The starting design is a 66-residue minibinder made of two helices joined by a loop, rich in lysine and glutamate. It has no reliably predicted way of sitting on its target, a GNAT-family acetyltransferase from Breoghania. All structures and outcomes here are computed, and no affinity has been measured.

Target sequence: MKPIYLEQVLDFVREVDLRFGAPGSGGARANLEQDAVSLLSSLNQIQRDQLAAGMAEVRRLLRASAVRVDVEAPESADARWCMQEYFQELARRFDAGFDPAVSNPADEATLRPPNGVFVIARLDGEPVGCGALKSIRPGMGELKRMWVADRARGLGVGRRIIEALEGRARDFAISLLRLETNRNLTEALSLYRSSGYLEVPAFNDEPYAHHWFEKEIG

Starting binder sequence: MSKYEKLKEKKNKYNDKWVKKQLKLKRSDDPNDPKLIKQAEEAKEKWEKAKEEAIKEYEKEKKENR

Co-folded model of the target and the binder:
Amino acid sequence: MKPIYLEQVLDFVREVDLRFGAPGSGGARANLEQDAVSLLSSLNQIQRDQLAAGMAEVRRLLRASAVRVDVEAPESADARWCMQEYFQELARRFDAGFDPAVSNPADEATLRPPNGVFVIARLDGEPVGCGALKSIRPGMGELKRMWVADRARGLGVGRRIIEALEGRARDFAISLLRLETNRNLTEALSLYRSSGYLEVPAFNDEPYAHHWFEKEIG
Amino acid sequence: MSKYEKLKEKKNKYNDKWVKKQLKLKRSDDPNDPKLIKQAEEAKEKWEKAKEEAIKEYEKEKKENR
Repeated sequence: MKPIYLEQVLDFVREVDLRFGAPGSGGARANLEQDAVSLLSSLNQIQRDQLAAGMAEVRRLLRASAVRVDVEAPESADARWCMQEYFQELARRFDAGFDPAVSNPADEATLRPPNGVFVIARLDGEPVGCGALKSIRPGMGELKRMWVADRARGLGVGRRIIEALEGRARDFAISLLRLETNRNLTEALSLYRSSGYLEVPAFNDEPYAHHWFEKEIG
Repeated sequence: MSKYEKLKEKKNKYNDKWVKKQLKLKRSDDPNDPKLIKQAEEAKEKWEKAKEEAIKEYEKEKKENR
């Protein structure tokens, strides 16, 4: 029996205990490893693969439900860390790298009320994504700084951040949201399209952008 | 490929050229070099012209769409 099956059972049980409250102190069961080995020993290889796939999907959904998106000061340690990760991803993925001085300026002071908002997504207290809303003029906002950590992919973090920012935009009486992105950020392109954003011609002069989007939010 | 989509690709190619000229200027020993500044400005003008052309075609095709 491959050791990966045991690890998957243990990870699954620990995830369930984390979300629903563990029996006993320390969050672990006294005989967990022994019980997991016993359970797996009664299954053939096909059944073990089916069990592993089922546990992985349930674990993914439980982790997705635990993601929290909160408003955050853009100067906080976690916000600065998310911003560093965002810029490092741009530098790695853009064809010519990324230099903030070449990009249109983004004033972090505008990413707080009343001129905007910055949000952080967290899983188990750890930041796993961020995004920002900037008010451009009455009724119009722009999404910026959208980033999701690799380890949190598949959990719907990007969608949760967009939903949070759209909700905040409505609180600011914003009915039109716009954004731009680079052709190499393919995950972001997919996210915006599946979130109801429509591609439009360029509405700004951002040198690194190749796609511009907008969405009317009611 | 539609006429708008061809014009958008042209715009994106000029956009990439403009980014390269901006980086050349910023990485130079003299960030006020008038030759490098002029090259960056010329690249921006070509990009802006291509963007305007693509926007006009988008609006034309949008109006013709029924």

What would you expect from arginine in place of Lys26, in the binder's first helix? Expect roughly unchanged binding. The mutation keeps the positive charge, and neither version finds a dependable position on the target. The starting design remains the current lead.

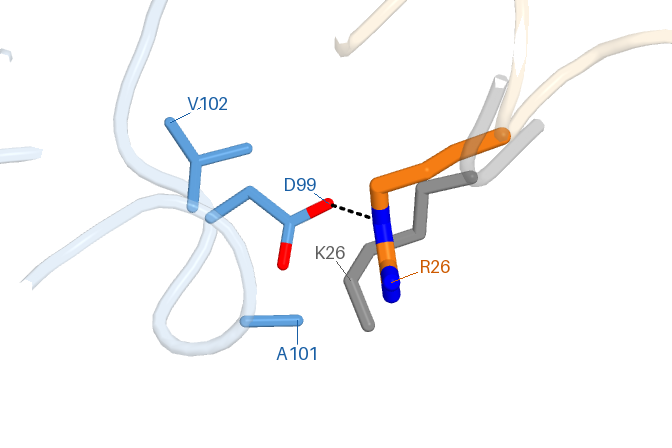
Arginine in place of Lys26 near target Asp99, Ala101 and Val102, with the old side chain gray, the new one orange and target residues blue. These views use one predicted model apiece and draw its polar contacts as dashes; the description keeps to bonds found in a majority of the models.

Is a design with phenylalanine in place of Lys26 and isoleucine in place of Tyr58, in the second helix, a stronger binder? No, it is predicted to be weaker. Its placement is still uncertain, so contacts cannot explain the loss. Both mutations are dropped.

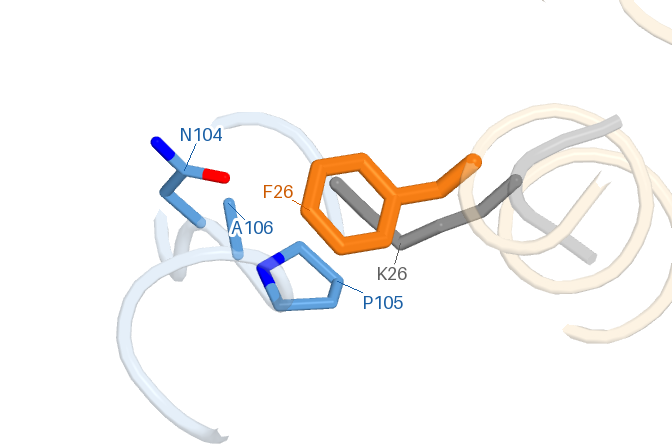
Phenylalanine in place of Lys26 near target Asn104, Pro105 and Ala106, with the old binder overlaid on the new pose.

Does glutamine in place of Glu48, in the second helix, strengthen the binder's hold? Yes, it strengthens predicted binding. The binder now settles into a credible pose, with Gln48 hydrogen bonding to Asp205 in a target loop. Unlike glutamate, the neutral amide can donate a hydrogen bond to a carboxylate, which may explain the gain. This design becomes the current lead.

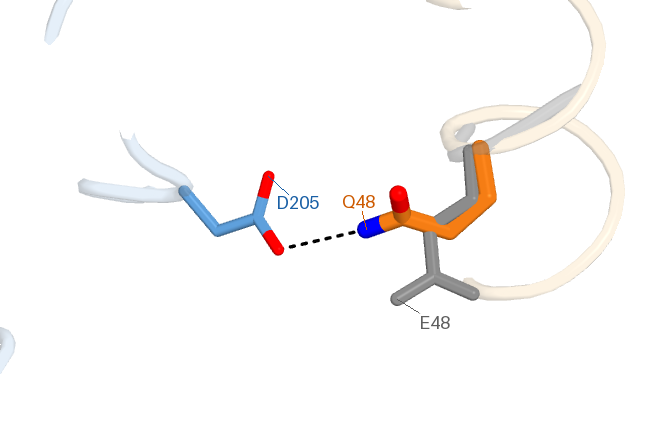
Glutamine in place of Glu48, beside target Asp205.

What would you expect from aspartate in place of Gln48? Expect much stronger binding, probably. The hydrogen bond to target Asp205 gives way to two negative charges near each other, which should ordinarily repel. The contacts at this position do not explain the gain, and charge alone cannot, since the original glutamate was also negative. Asp48 is carried forward.

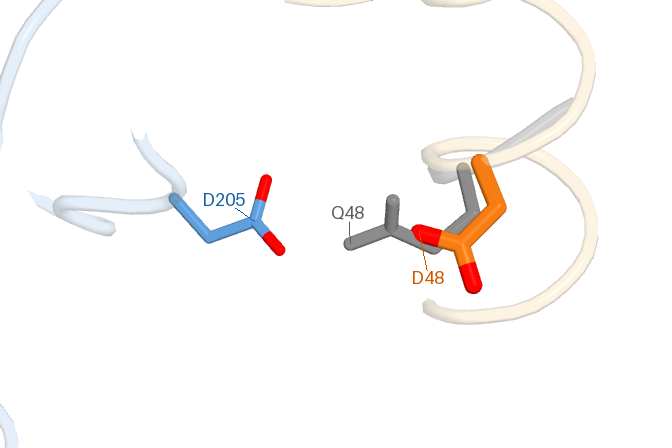
Aspartate in place of Gln48, beside target Asp205.

Is the design with arginine in place of Trp47, next door in the second helix, a stronger binder? No, it is predicted to be far weaker. Trp47 rests against target Asp205 and Pro207, and with arginine the binder's whole placement becomes uncertain. A broad aromatic ring suits a proline surface, and a flexible, charged chain is probably a poor substitute. Trp47 stays.

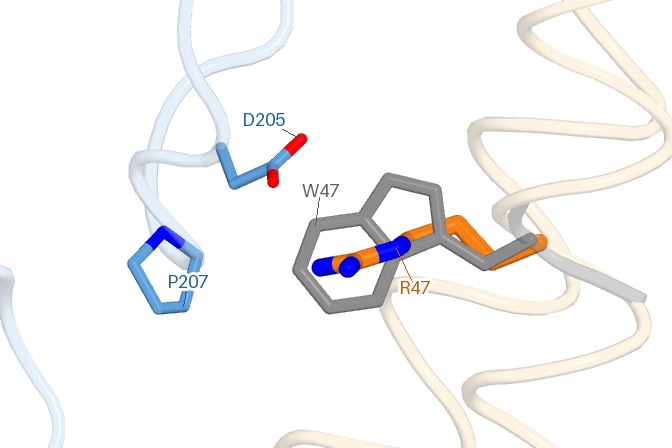
Arginine in place of Trp47, with target Asp205 and Pro207.

Do serine in place of Asn15 and glutamate in place of Lys17, both in the first helix, strengthen the hold? Yes, modelled binding improves. Asn15 hydrogen bonds to the backbone of target Ala209, while the smaller serine only grazes Pro207 and Ala209. Position 17 has no lasting contact in either form, and binder Leu23 loses its contact with target Asp99. These changes offer no clear reason for the gain, and neither mutation can be credited alone. Both join the current lead.

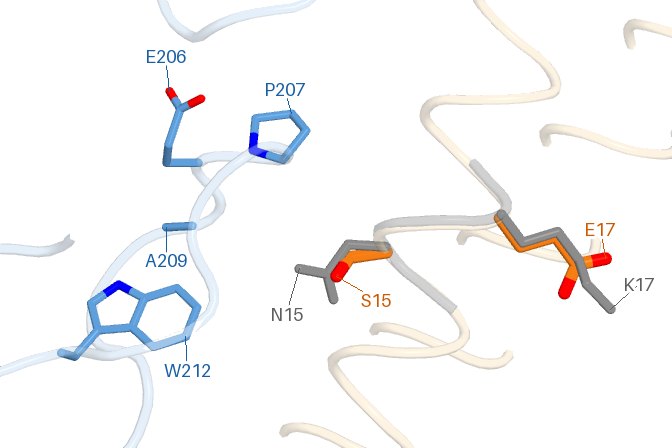
Serine in place of Asn15 and glutamate in place of Lys17, with target Glu206, Pro207, Ala209 and Trp212.

What would you expect from arginine in place of Trp47 together with glutamine in place of Asp48? Expect weaker binding, likely. Arg47 lies against target Asp205 and forms a salt bridge with it, but the tryptophan's contact with Pro207 is gone, and Gln48 only brushes Asp205. Elsewhere on the binder, Lys44 loses its salt bridge to Asp205, while Leu23 gains contact with target Asp99 and Val102. The new pairing of charges apparently does not make up for what is lost, and the current lead stands.

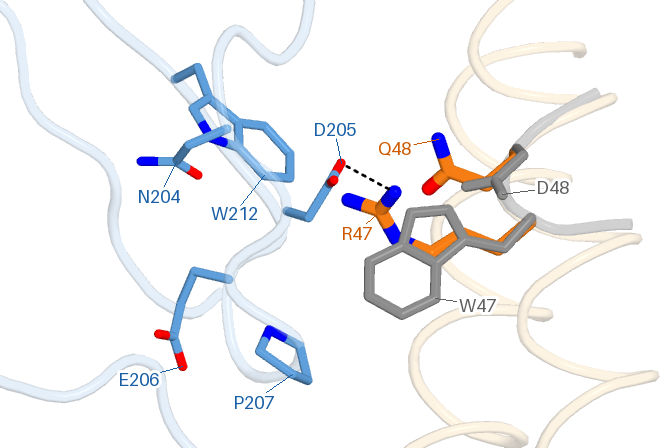
Arginine in place of Trp47 and glutamine in place of Asp48, with target Asn204, Asp205, Glu206, Pro207 and Trp212.

Is the design with only glutamine in place of Asp48 a stronger binder? No, it is predicted to bind about as well. Gln48 hydrogen bonds to target Asp205, binder Lys11 gains a hydrogen bond to the backbone of target Ala209, and binder Lys44 again loses its salt bridge. This points to Arg47 as the cause of the previous design's decline. It also suggests that aspartate's earlier advantage over glutamine depends on the surrounding sequence, which now includes Ser15 and Glu17. Asp48 stays.

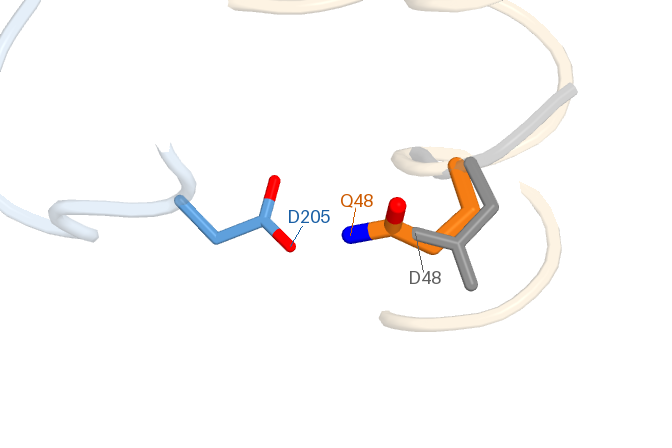
Glutamine in place of Asp48, beside target Asp205.

Does glycine in place of Asp16, in the first helix, strengthen the hold? No, predicted binding gets far weaker. Asp16 forms a salt bridge with target Arg183 and a hydrogen bond with His210, and glycine keeps neither. Binder Glu9 picks up a salt bridge to Arg183 without rescuing the design. The lost polar contacts are a likely cause, and glycine's flexibility may also loosen the helix. Asp16 is retained.

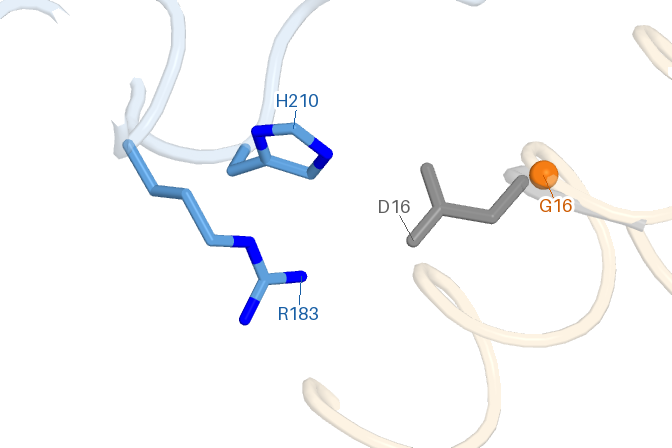
Glycine in place of Asp16, with target Arg183 and His210.

What would you expect from methionine in place of Lys11, in the first helix? Expect roughly unchanged binding. Lysine lies against target Trp212, and methionine keeps that contact while also reaching Ala202. Binder Lys51 gains a hydrogen bond to the backbone of target Asn204, and Lys44 loses its bridge to Asp205. Both side chains offer the tryptophan a long, flexible stretch of nonpolar atoms, which seems to matter more than the charge. The current lead keeps Lys11.

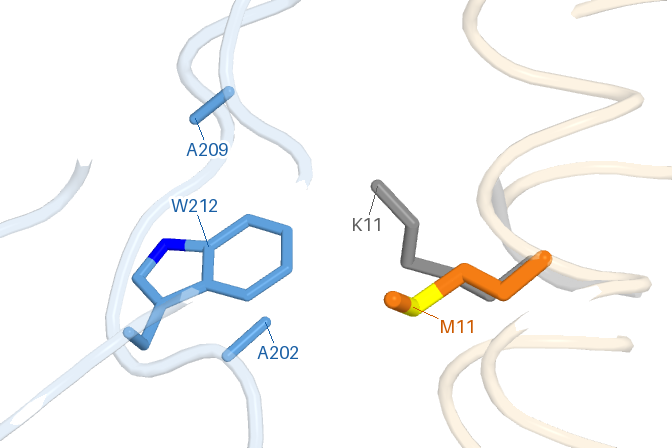
Methionine in place of Lys11, with target Ala202, Ala209 and Trp212.

Is the design with phenylalanine in place of Lys13 a stronger binder? No, its modelled binding is about the same. This first-helix position makes no consistent contact with the target in either form, so the ring presumably has nothing to cover. The mutation is not kept.

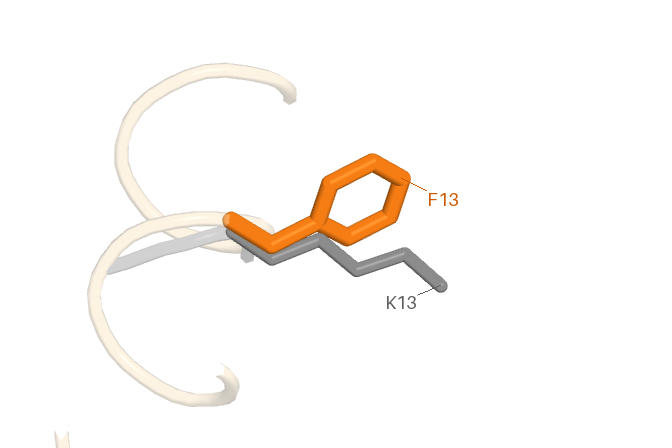
Phenylalanine in place of Lys13, with no target residue near enough to be drawn.

Do valine in place of Tyr4, early in the first helix, and valine in place of Ile55, in the second, strengthen the hold? No, predicted binding stays roughly where it was. Tyr4 rests against target Pro201, a contact the shorter valine loses. Position 55 only skims Pro201 and Ala202 with either residue. The Tyr4 contact therefore looks dispensable, at least in this pairing. Neither mutation is carried forward.

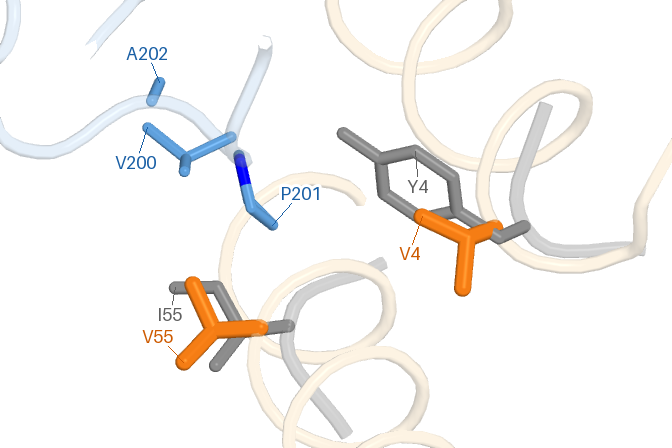
Valine in place of both Tyr4 and Ile55, with target Val200, Pro201 and Ala202.

What would you expect from threonine in place of Ser2? Expect little change in binding. The position lies in the binder's tail, ahead of the first helix, and neither small hydroxyl-bearing residue engages the target. Ser2 stays.

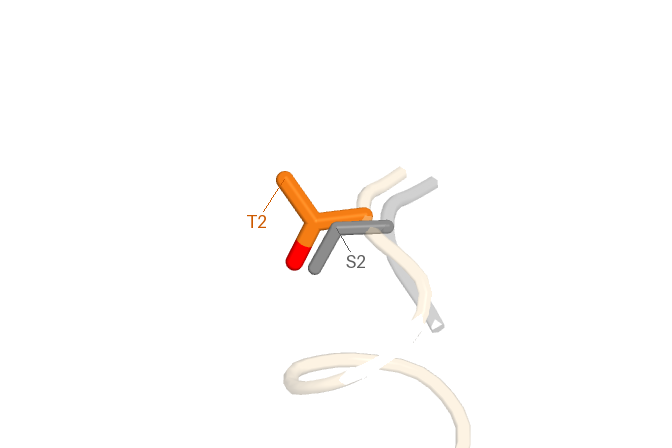
Threonine in place of Ser2, with no target residue within drawing range.

Is the design with methionine in place of both Tyr4 and Val19 a stronger binder? No, it is predicted to be far weaker, and its position on the target becomes uncertain. In the current lead, Tyr4 meets target Pro201, while Val19, further along the first helix, nestles against Val102, Pro207 and Tyr208. Since losing the Tyr4 contact was tolerated before, the likelier cause is a long methionine crowding a space that suits compact valine, though no design tests it alone. Both mutations are dropped.

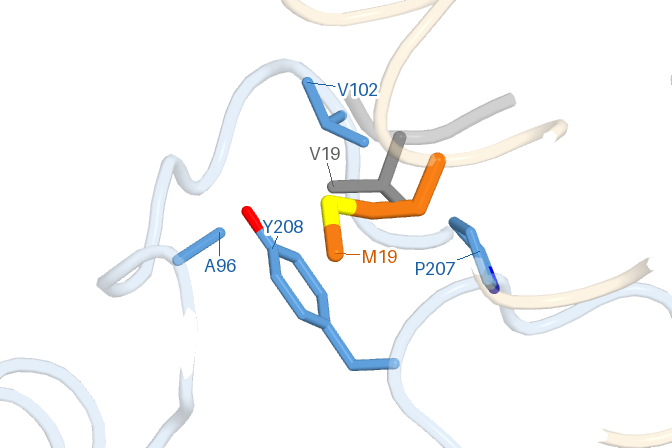
Methionine in place of Val19, with target Ala96, Val102, Pro207 and Tyr208.

Do asparagine in place of Asp16 and phenylalanine in place of Tyr58 strengthen the hold? No, computed binding gets weaker. Asn16 keeps the hydrogen bond to target His210 but, being neutral, loses the salt bridge to Arg183. Phe58 lies against target Pro201 just as tyrosine does. The missing charge is the more plausible cause and agrees with the glycine result, although the two mutations are not separated. The current lead is unchanged.

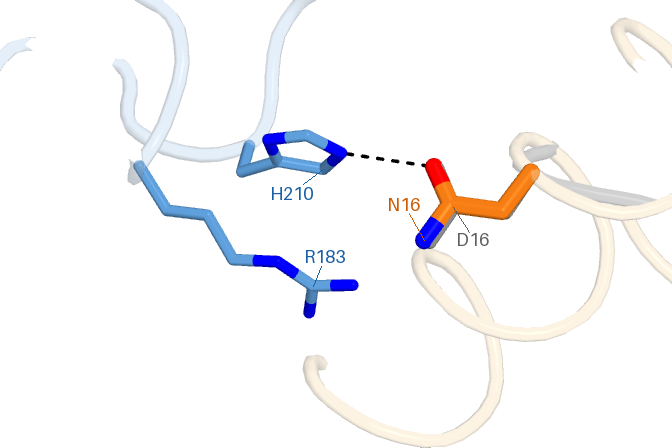
Asparagine in place of Asp16, with target Arg183 and His210.

The best design overall carries serine in place of Asn15, glutamate in place of Lys17 and aspartate in place of Glu48. It is predicted to bind far more strongly than the starting design, with a confidently modelled interface.

Final binder sequence: MSKYEKLKEKKNKYSDEWVKKQLKLKRSDDPNDPKLIKQAEEAKEKWDKAKEEAIKEYEKEKKENR

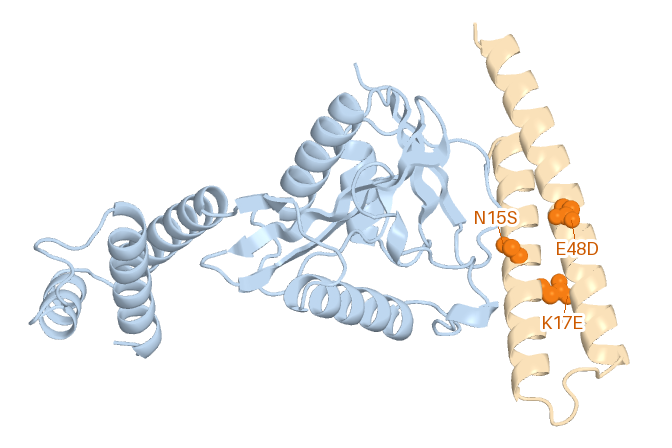
The whole final complex, with the target pale blue, the binder pale orange and the side chains that differ from the start as orange spheres.

Against this target, the predictions favor a binder that covers the stretch from Glu199 to Trp212 and reaches Arg183 and the patch from Ala96 to Val102. The best-supported needs are an aromatic ring at binder position 47 against target Pro207 and an acid at 16 facing Arg183 and His210. A compact nonpolar residue at 19, against Val102, Pro207 and Tyr208, also appears important. Position 48, beside target Asp205, does better with aspartate or glutamine than with glutamate, and position 11 accepts lysine or methionine against Trp212.

Other modelled contacts complete the interface, though their individual worth is not established. Binder Lys44 and Lys51 form salt bridges with target Asp205, as Lys8 does with Glu199 and Lys26 with Asp99. Binder Asn12 hydrogen bonds to the backbone of His210, while Trp18 meets Pro207, Gln22 meets Val102, Leu23 meets Ala96 and Tyr58 meets Pro201.

The predictions weigh against arginine at binder position 47, glycine at 16 and, less certainly, asparagine at 16 or a longer side chain at 19. They show no benefit from the mutations at 2 and 13, which lie away from the target. Overall, they favor preserving the nonpolar fit around target Pro207 and the charge pairing between binder Asp16 and target Arg183.